The site on this Hymenobacteraceae hydrogenase maturation protease posed a mixed chemical problem: its strands and helices placed aromatic side chains beside charged ones, so a binder had to cover nonpolar surface while satisfying polar groups. All structures and binding effects described here were computed, not measured.

Target sequence: MNGQETKQTLLIGIGNSAREDDGLGWAFVERVEQEAYFNGDCIYKFQLNLEDADLISKYKLVVFVDAHKGELPEGFRWNRCIPAAGAGFSTHQLEPQSVLYLCQQLYNVQPQAFILVIQGYKWALREGLSLKALGHMGSALKGFMTWIDGYRQEIHGLERRKQ

Starting nanobody, numbered sequentially along the chain: QVQLVESGGGLAKPGGSLRLSCVATGTISRILALGWYRQAPGKDRELVAEIIVYPSTNYADSVKGRFTISRDDAKNAVYLQMSDLKSEDTAVYYCNILSLARRRGSLEVLDYWGQGTRVTVSS

Modelled complex:
């Protein structure tokens, strides 16, 4: 429509920028969105809900980005998002795995999905990321940009891109 | 026409070791994620170990400290070193590689699975 290309990658930042490091998911996605070469859509959510199953069904690759309260050896961690039915009957706050499960069940498609969590340190009702959380976010950003942007396929054989 | 060829399965005694190998034939450009999954009789397929965006390496709790995943980019290979094997490790093990390819402006996500290699741990 209107001559714009349909995006294949979706980033969803999850959290609350009014609660210090709980804003890490939003801050990460904002930084990626500012990168001129990133070819994907960016969405910011306080929490996931049922409508997000429809949203992600339109993409080939989905990355959920959130803050993490526990300790992570590298200050961040990537996991593959595997569909999983939600627990209980909670009505509107869903985990990424449950959103992916609903996407599969309701729309009969299965995007490839990943979860990035970034270690946070402070959670008070106050804007601004802690210095250590910013450092972890920067490291995760470097990895992400290499991961998503640096790909190509060699027609004539295997290619060692890092050389 | 990419194929994943697993090898290294077989029969082991408790406490023993096996090394699983998975070699991709053909051209794989950029690996987004690679890993090993397993499926025991009557159970769902479960993640055993994975490598995603460097340096994230994840292991199922039941194998932490006993199994090690590694990769050899030059050979398009992924390995699972299994040590201190237990009867609960008995399963068919599957190699998975998720690749991202860009061809003339088109983004493709390619999800490759092997046929599986059986590991049996019994006394």
């Amino acid at each position: 429509m209107n001559g714009q290309e349909t995006k294949q990658t979706l980033l969803i930042g999850i959290g609350n920028s009014a609660r210090e490091d709980d804003g890490l998911g939003w801050a990460f996605v904002e930084r990626v969105e500012q990168e001129a070469y990133f070819n994907g859509d960016c969405i910011y959510k306080f929490q996931l809900n049922l409508e997000d199953a429809d949203l992600i069904s339109k993409y080939k690759l989905v990355v959920f980005v959130d803050a993490h309260k526990g300790e992570l050896p590298e200050g961040f961690r990537w996991n593959r998002c595997i569909p999983a039915a939600g627990a209980g009957f909670s009505t509107h706050q869903l985990e990424p795995q449950s959103v992916l499960y609903l996407c599969q069940q309701l729309y009969n498609v299965q995007p490839q999905a990943f979860i990035l969590v970034i270690q946070g340190y402070k959670w008070a009702l106050r804007e601004g990321l802690s210095l250590k959380a910013l450092g972890h976010m920067g490291s995760a950003l470097k990895g992400f940009m290499t991961w998503i942007d640096g790909y190509r396929q060699e027609i004539h054989g295997l290619e060692r891109r890092k050389q | 026409q990419v194929q994943l060829v697993e090898s290294g399965g077989g029969l082991a005694k408790p406490g023993g070791s096996l090394r699983l190998s998975c070699v991709a034939t053909g051209t794989i450009s950029r690996i987004l994620a690679l890993g090993w999954y397993r499926q025991a009789p009557g159970k769902d397929r479960e993640l055993v170990a994975e490598i995603i965006v460097y340096p994230s390496t994840n292991y199922a709790d039941s194998v932490k400290g006993r199994f090690t995943i590694s990769r050899d980019d030059a050979k398009n290979a992924v390995y699972l070193q299994m040590s201190d094997l237990k009867s609960e490790d008995t399963a068919v093990y599957y190699c998975n590689i998720l690749s991202l390819a860009r061809r003339r402006g088109s983004l493709e996500v390619l999800d490759y699975w092997g046929q599986g290699t059986r590991v049996t741990v019994s006394s």

Each mutant was compared with the reference, the best design up to that point. All edits were in the binder.

In p.Val53Pro/p.Leu100Gly, the CDR2 valine had rested on target Trp78, Gly143 and Trp147, and the CDR3 leucine on target Tyr151. The edits rendered the binder more potent in prediction, and it became the reference. Pro53 only grazed Trp147 and Gly100 had no stable partner, but the pose shifted, and the binder backbone at Gly105 and Leu107 hydrogen-bonded to target Gln8 and Lys60. This repositioning may have outweighed the lost packing.

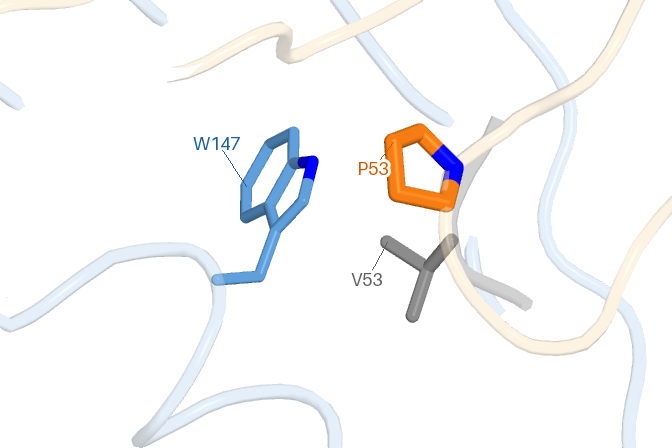
p.Val53Pro near target Trp147, with the old binder overlaid on the new pose (old side chain gray, new orange, target blue). Dashes in these pictures mark polar contacts in a single prediction; the description keeps to bonds found in a majority of the models.

The edit p.Asn96Trp removed a CDR3 amide that hydrogen-bonded to target Arg80. The model returned greatly impaired binding. Tryptophan lay against Arg80 in a shifted pose, and binder Leu98 lost contact with that arginine, suggesting that bulk was a poor substitute for the hydrogen bond.

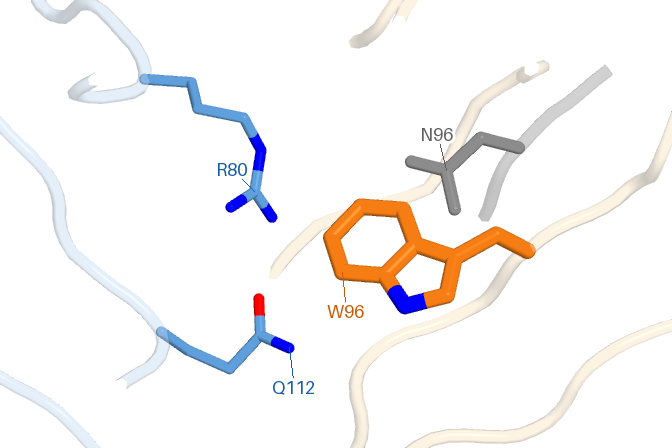
p.Asn96Trp beside target Arg80 and Gln112.

In p.Ile31Leu/p.Asn58Val, the CDR1 isoleucine had touched target Ile155, and the CDR2 asparagine had hydrogen-bonded to the backbone of target Trp78. In predicted binding, the mutant was severely impaired. No reliable pose emerged. Valine's side chain cannot form that bond, although either edit could have been responsible.

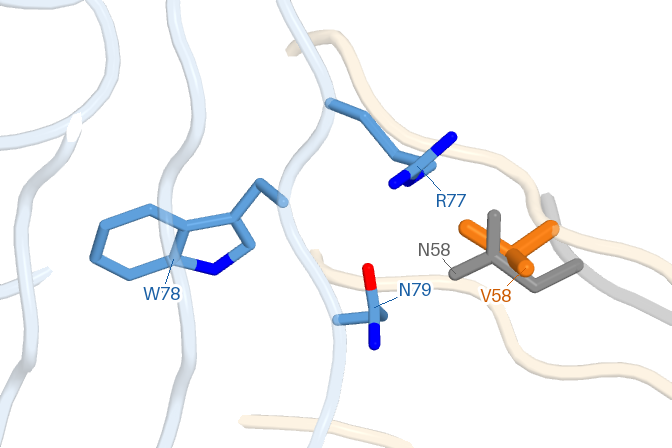
p.Asn58Val beside target Arg77, Trp78 and Asn79.

The CDR2 edits p.Ile52Ala/p.Pro55Arg replaced an isoleucine lying on target Trp78 and Phe114 and a proline lying on target Phe76. Computed binding showed a large loss relative to the reference. The binder could not be placed with confidence, perhaps because less nonpolar bulk or an added charge suited this aromatic patch poorly.

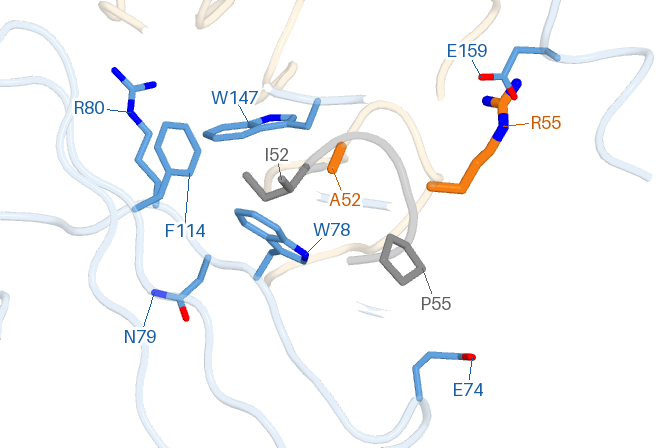
p.Ile52Ala/p.Pro55Arg overlaid on the earlier pose, near target Glu74, Trp78, Phe114 and Trp147.

In p.Leu32Ile/p.Leu98Glu, CDR1 Leu32 had contacted target Leu61 and Trp147, its backbone hydrogen-bonding to the latter, while CDR3 Leu98 had met target Arg80, Gln112 and Phe114. The pair was predicted to be strongly unfavorable. No dependable complex resulted. Burying a carboxylate or moving the side-chain branch at position 32 may have disturbed the fit.

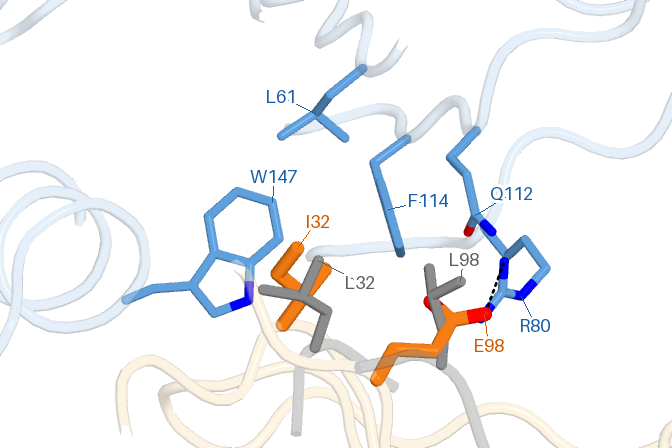
p.Leu32Ile/p.Leu98Glu among target Leu61, Arg80, Gln112, Phe114 and Trp147.

The edits p.Arg30Ile/p.Asn96Leu replaced a CDR1 arginine touching target Gly150 and the asparagine bonded to target Arg80. They were notable for sharply impairing modelled binding. The pose was uncertain, but leucine's inability to hydrogen-bond with Arg80 plausibly contributed.

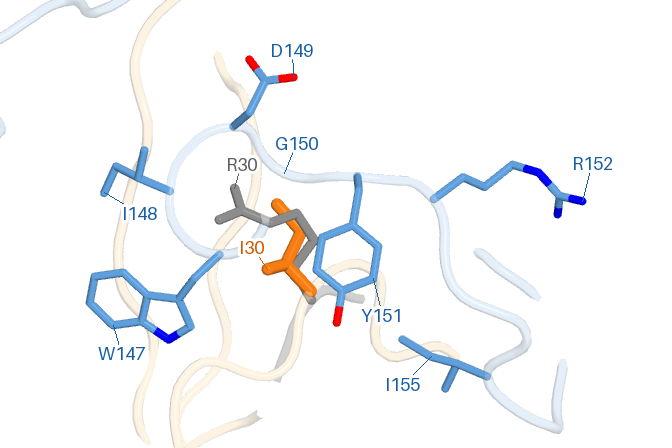
p.Arg30Ile near target Trp147, Asp149, Gly150 and Tyr151.

The edit p.Pro55Gly removed the CDR2 ring that rested on target Phe76. It rendered the binder more potent in the model and was carried forward. Gly55 merely brushed target Glu74, Phe76 and Trp78, while binder Ser29, Ile52 and Tyr54 gained contacts with target Glu154, Trp147 and Gln153, respectively. A smaller, more flexible residue probably let its neighbors settle.

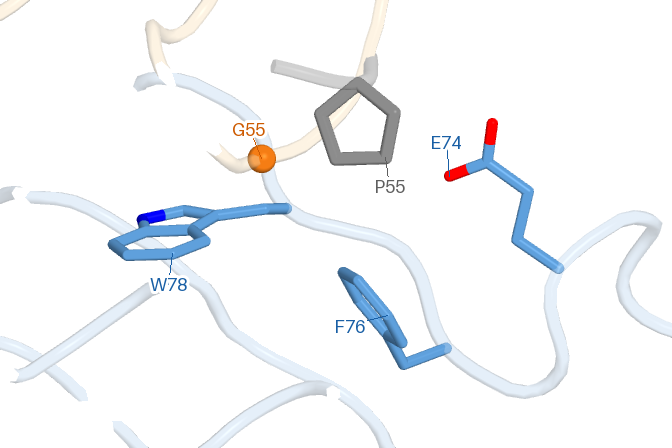
p.Pro55Gly beside target Glu74, Phe76 and Trp78.

In p.Asn96Leu/p.Ser106Ala, the original CDR3 residues had hydrogen-bonded to target Arg80 and Lys60, respectively. The prediction was for much weaker binding. Leu96 scarcely reached Arg80, Ala106 only skimmed target Gln8, and binder Asp111 lost its salt bridge to Arg80. The wider polar network may have depended on one or both of the deleted bonds.

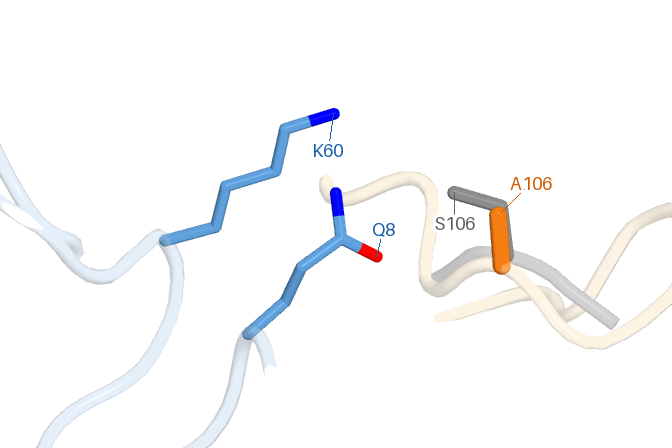
p.Ser106Ala near target Gln8 and Lys60.

In the CDR1 mutant p.Ile28Phe/p.Arg30Asn, Ile28 had shared a backbone hydrogen bond with target Ile155, while Arg30 had touched target Gly150 and bonded to the target backbone at Asp149 and Gln153. As to expected binding, the mutant was heavily impaired. The pose moved, leaving Phe28 without a lasting contact and Asn30 bonded to the backbone of target Trp147. Binder Ala33 also left target Phe114, suggesting that CDR1 had been unseated.

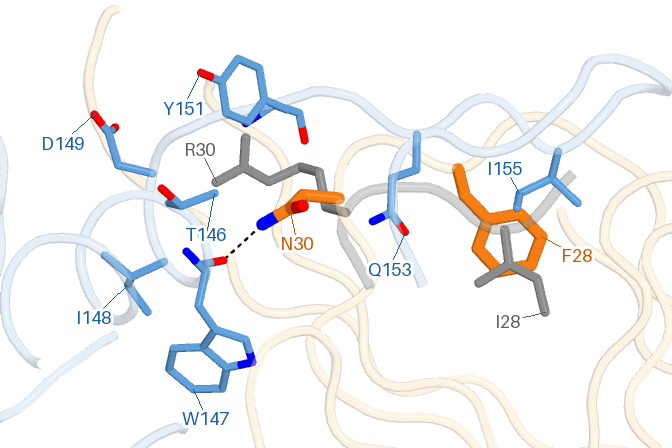
p.Ile28Phe/p.Arg30Asn near target Trp147, Asp149, Gln153 and Ile155.

The mutant p.Arg30Lys/p.Tyr54Asn altered the same arginine and a CDR2 tyrosine that covered target Gly143, Thr146 and Trp147 and hydrogen-bonded to target Gln153. When binding was computed, the result was a major loss against the reference. No trustworthy pose was found. Removing the ring from the helix face was a plausible cause, though it was not tested alone.

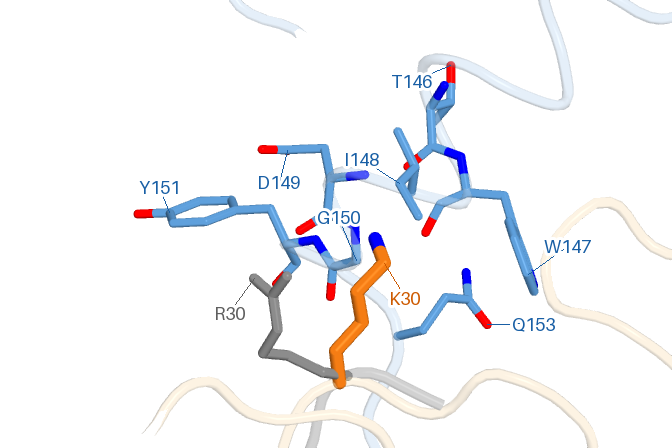
p.Arg30Lys overlaid on the earlier pose, near target Asp149, Gly150 and Gln153.

In p.Ile52Leu/p.Leu107Phe, Ile52 had met target Trp78, Phe114 and Trp147, while CDR3 Leu107 had touched target Gln8 and Leu61 and bonded through its backbone to target Gln8 and Lys60. The combination was highly unfavorable for predicted binding. In an altered pose, Leu52 hardly reached Trp78 and Phe114, and Phe107 lay on target Thr9, Leu61 and Ile148. Both positions stayed hydrophobic, so shape probably mattered.

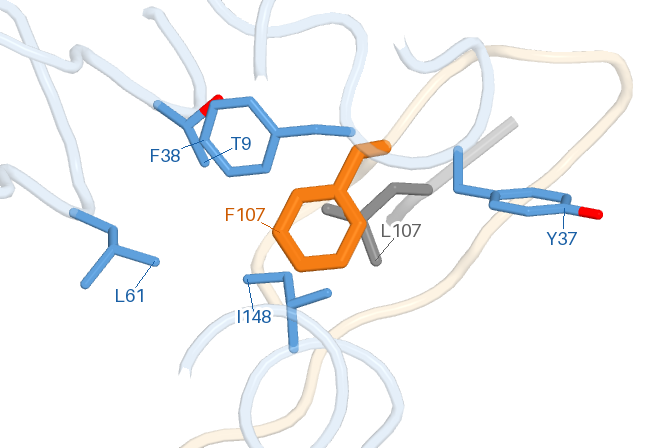
p.Leu107Phe near target Thr9, Leu61 and Ile148, with the old binder overlaid on the new pose.

The edit p.Gly55Tyr put a ring where glycine had lightly touched target Glu74, Phe76 and Trp78. It merited attention because it greatly impaired computed binding. Tyr55 nevertheless contacted target Phe76, Trp78, Gly143, Phe144 and Trp147 and bonded to the target backbone at Ala140 and Phe144. Binder Leu32, Glu50 and Tyr54 lost contacts, hinting at crowding, but the contacts alone did not explain so large a loss.

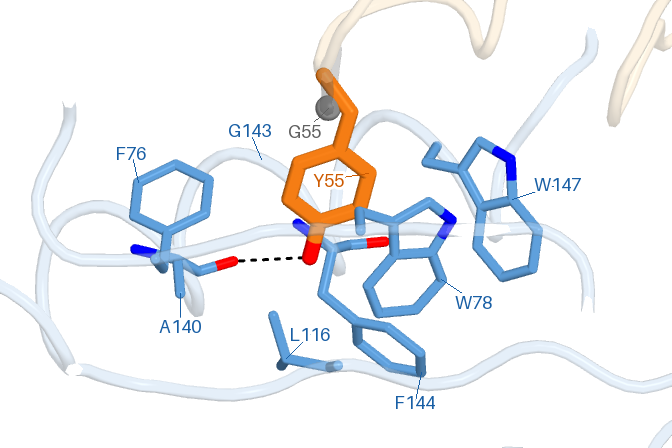
p.Gly55Tyr among target Phe76, Trp78, Ala140, Phe144 and Trp147.

In p.Ile31Phe/p.Ser56Ile, Ile31 had lain along target Gln153, Glu154 and Ile155, sharing a backbone bond with Gln153, and CDR2 Ser56 had bonded to the backbone of target Trp78. The edits rendered the binder far less potent in prediction. The pose changed, Phe31 found no steady partner, and Ile56 touched Trp78 without the hydrogen bond. Either loss could have been decisive.

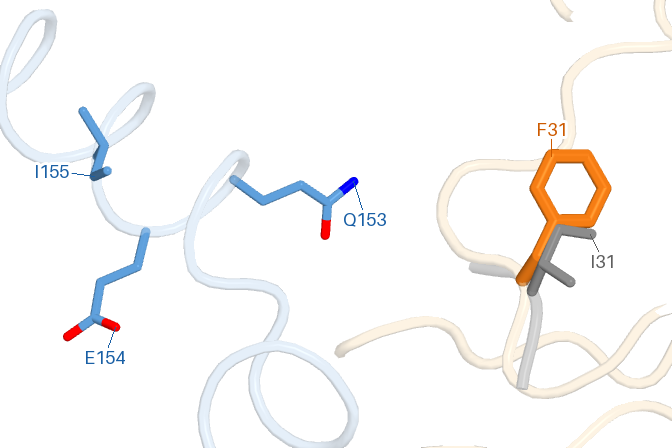
p.Ile31Phe beside target Gln153, Glu154 and Ile155.

The edits p.Arg30Lys/p.Gly100Pro replaced the arginine engaging target Asp149, Gly150 and Gln153 and a CDR3 glycine with no stable contact. The model returned improved binding, and this mutant became the reference. In a shifted pose, Lys30 kept only the Gly150 contact, while binder Pro100 and Leu107 both met target Tyr151. Proline may have stiffened CDR3 usefully, offsetting the approach of binder Arg102 to like-charged target Arg161, but neither edit was isolated.

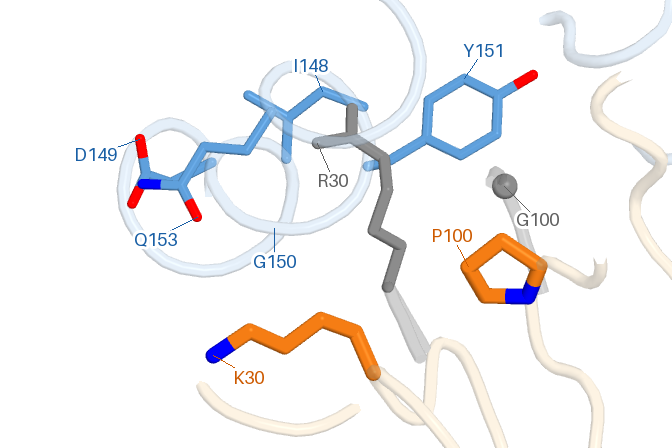
p.Arg30Lys/p.Gly100Pro near target Asp149, Gly150, Tyr151 and Gln153.

The edit p.Leu32Lys replaced a leucine that lay against target Trp147 and bonded to it through the backbone. In modelled binding, the mutant was drastically impaired. It gave no credible pose, probably because a charge was costly to bury beside the indole ring.

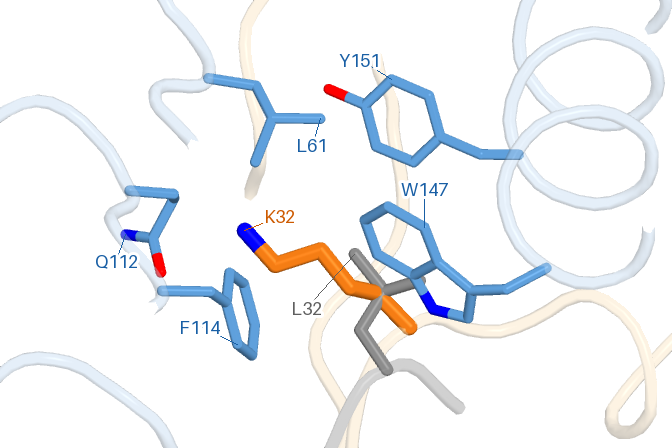
p.Leu32Lys among target Leu61, Phe114, Trp147 and Tyr151.

In p.Ser56Gly/p.Asp111Thr, the serine had bonded to the backbone of target Trp78, and the CDR3 aspartate had formed a salt bridge with target Arg80 and a hydrogen bond with target Gln112. Predicted binding fell far below that of the reference. The complex could not be modelled confidently, and the loss of either polar anchor may have accounted for this.

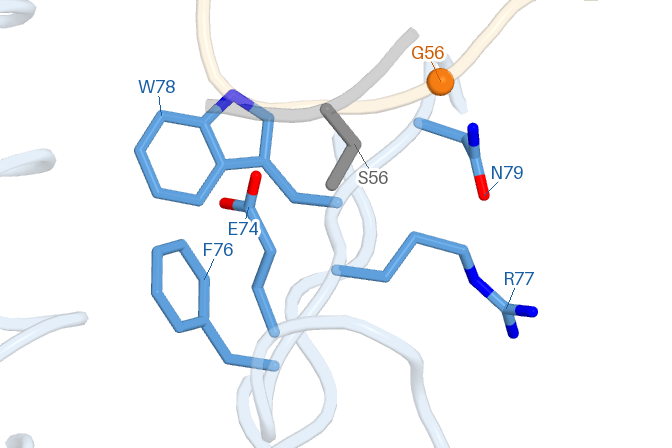
p.Ser56Gly near target Phe76, Arg77, Trp78 and Asn79.

The best design was p.Arg30Lys/p.Val53Pro/p.Pro55Gly/p.Leu100Pro, which had a confidently modelled interface and was predicted to bind far better than the starting nanobody.

Final sequence: QVQLVESGGGLAKPGGSLRLSCVATGTISKILALGWYRQAPGKDRELVAEIIPYGSTNYADSVKGRFTISRDDAKNAVYLQMSDLKSEDTAVYYCNILSPARRRGSLEVLDYWGQGTRVTVSS

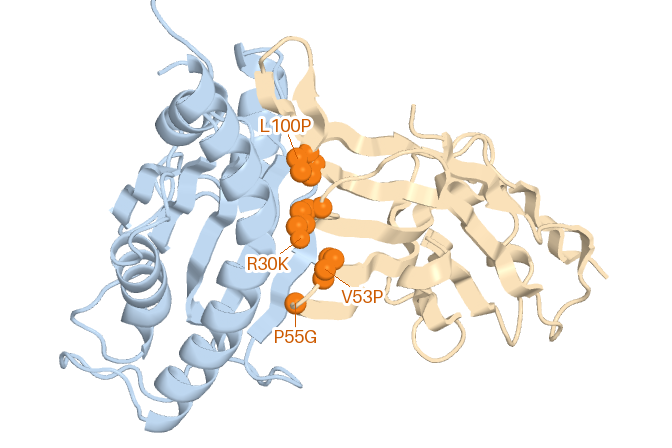
The final complex, with the target pale blue, the binder pale orange and side chains that differ from the start shown as orange spheres.

Overall, the predictions favored a hydrophobic center with polar anchors around it. Binder Leu32, Ile52, Tyr54 and Leu98 covered the patch formed by target Trp78, Phe114 and Trp147. Small polar side chains at binder Ser56 and Asn58 bonded to the Trp78 backbone, while the amide of binder Asn96 and the carboxylate of Asp111 held target Arg80. Binder residues 106 to 108 engaged target Lys60. Support for many of these preferences came only from paired edits or modelled contacts.

In the binder's loops, the predictions favored glycine at 55 and, in combination with other edits, prolines at 53 and 100 and lysine at 30. They disfavored charge in the hydrophobic center, reshaped aliphatic side chains, added aromatic bulk and the removal of polar anchors, even where the replacement made new contacts of its own.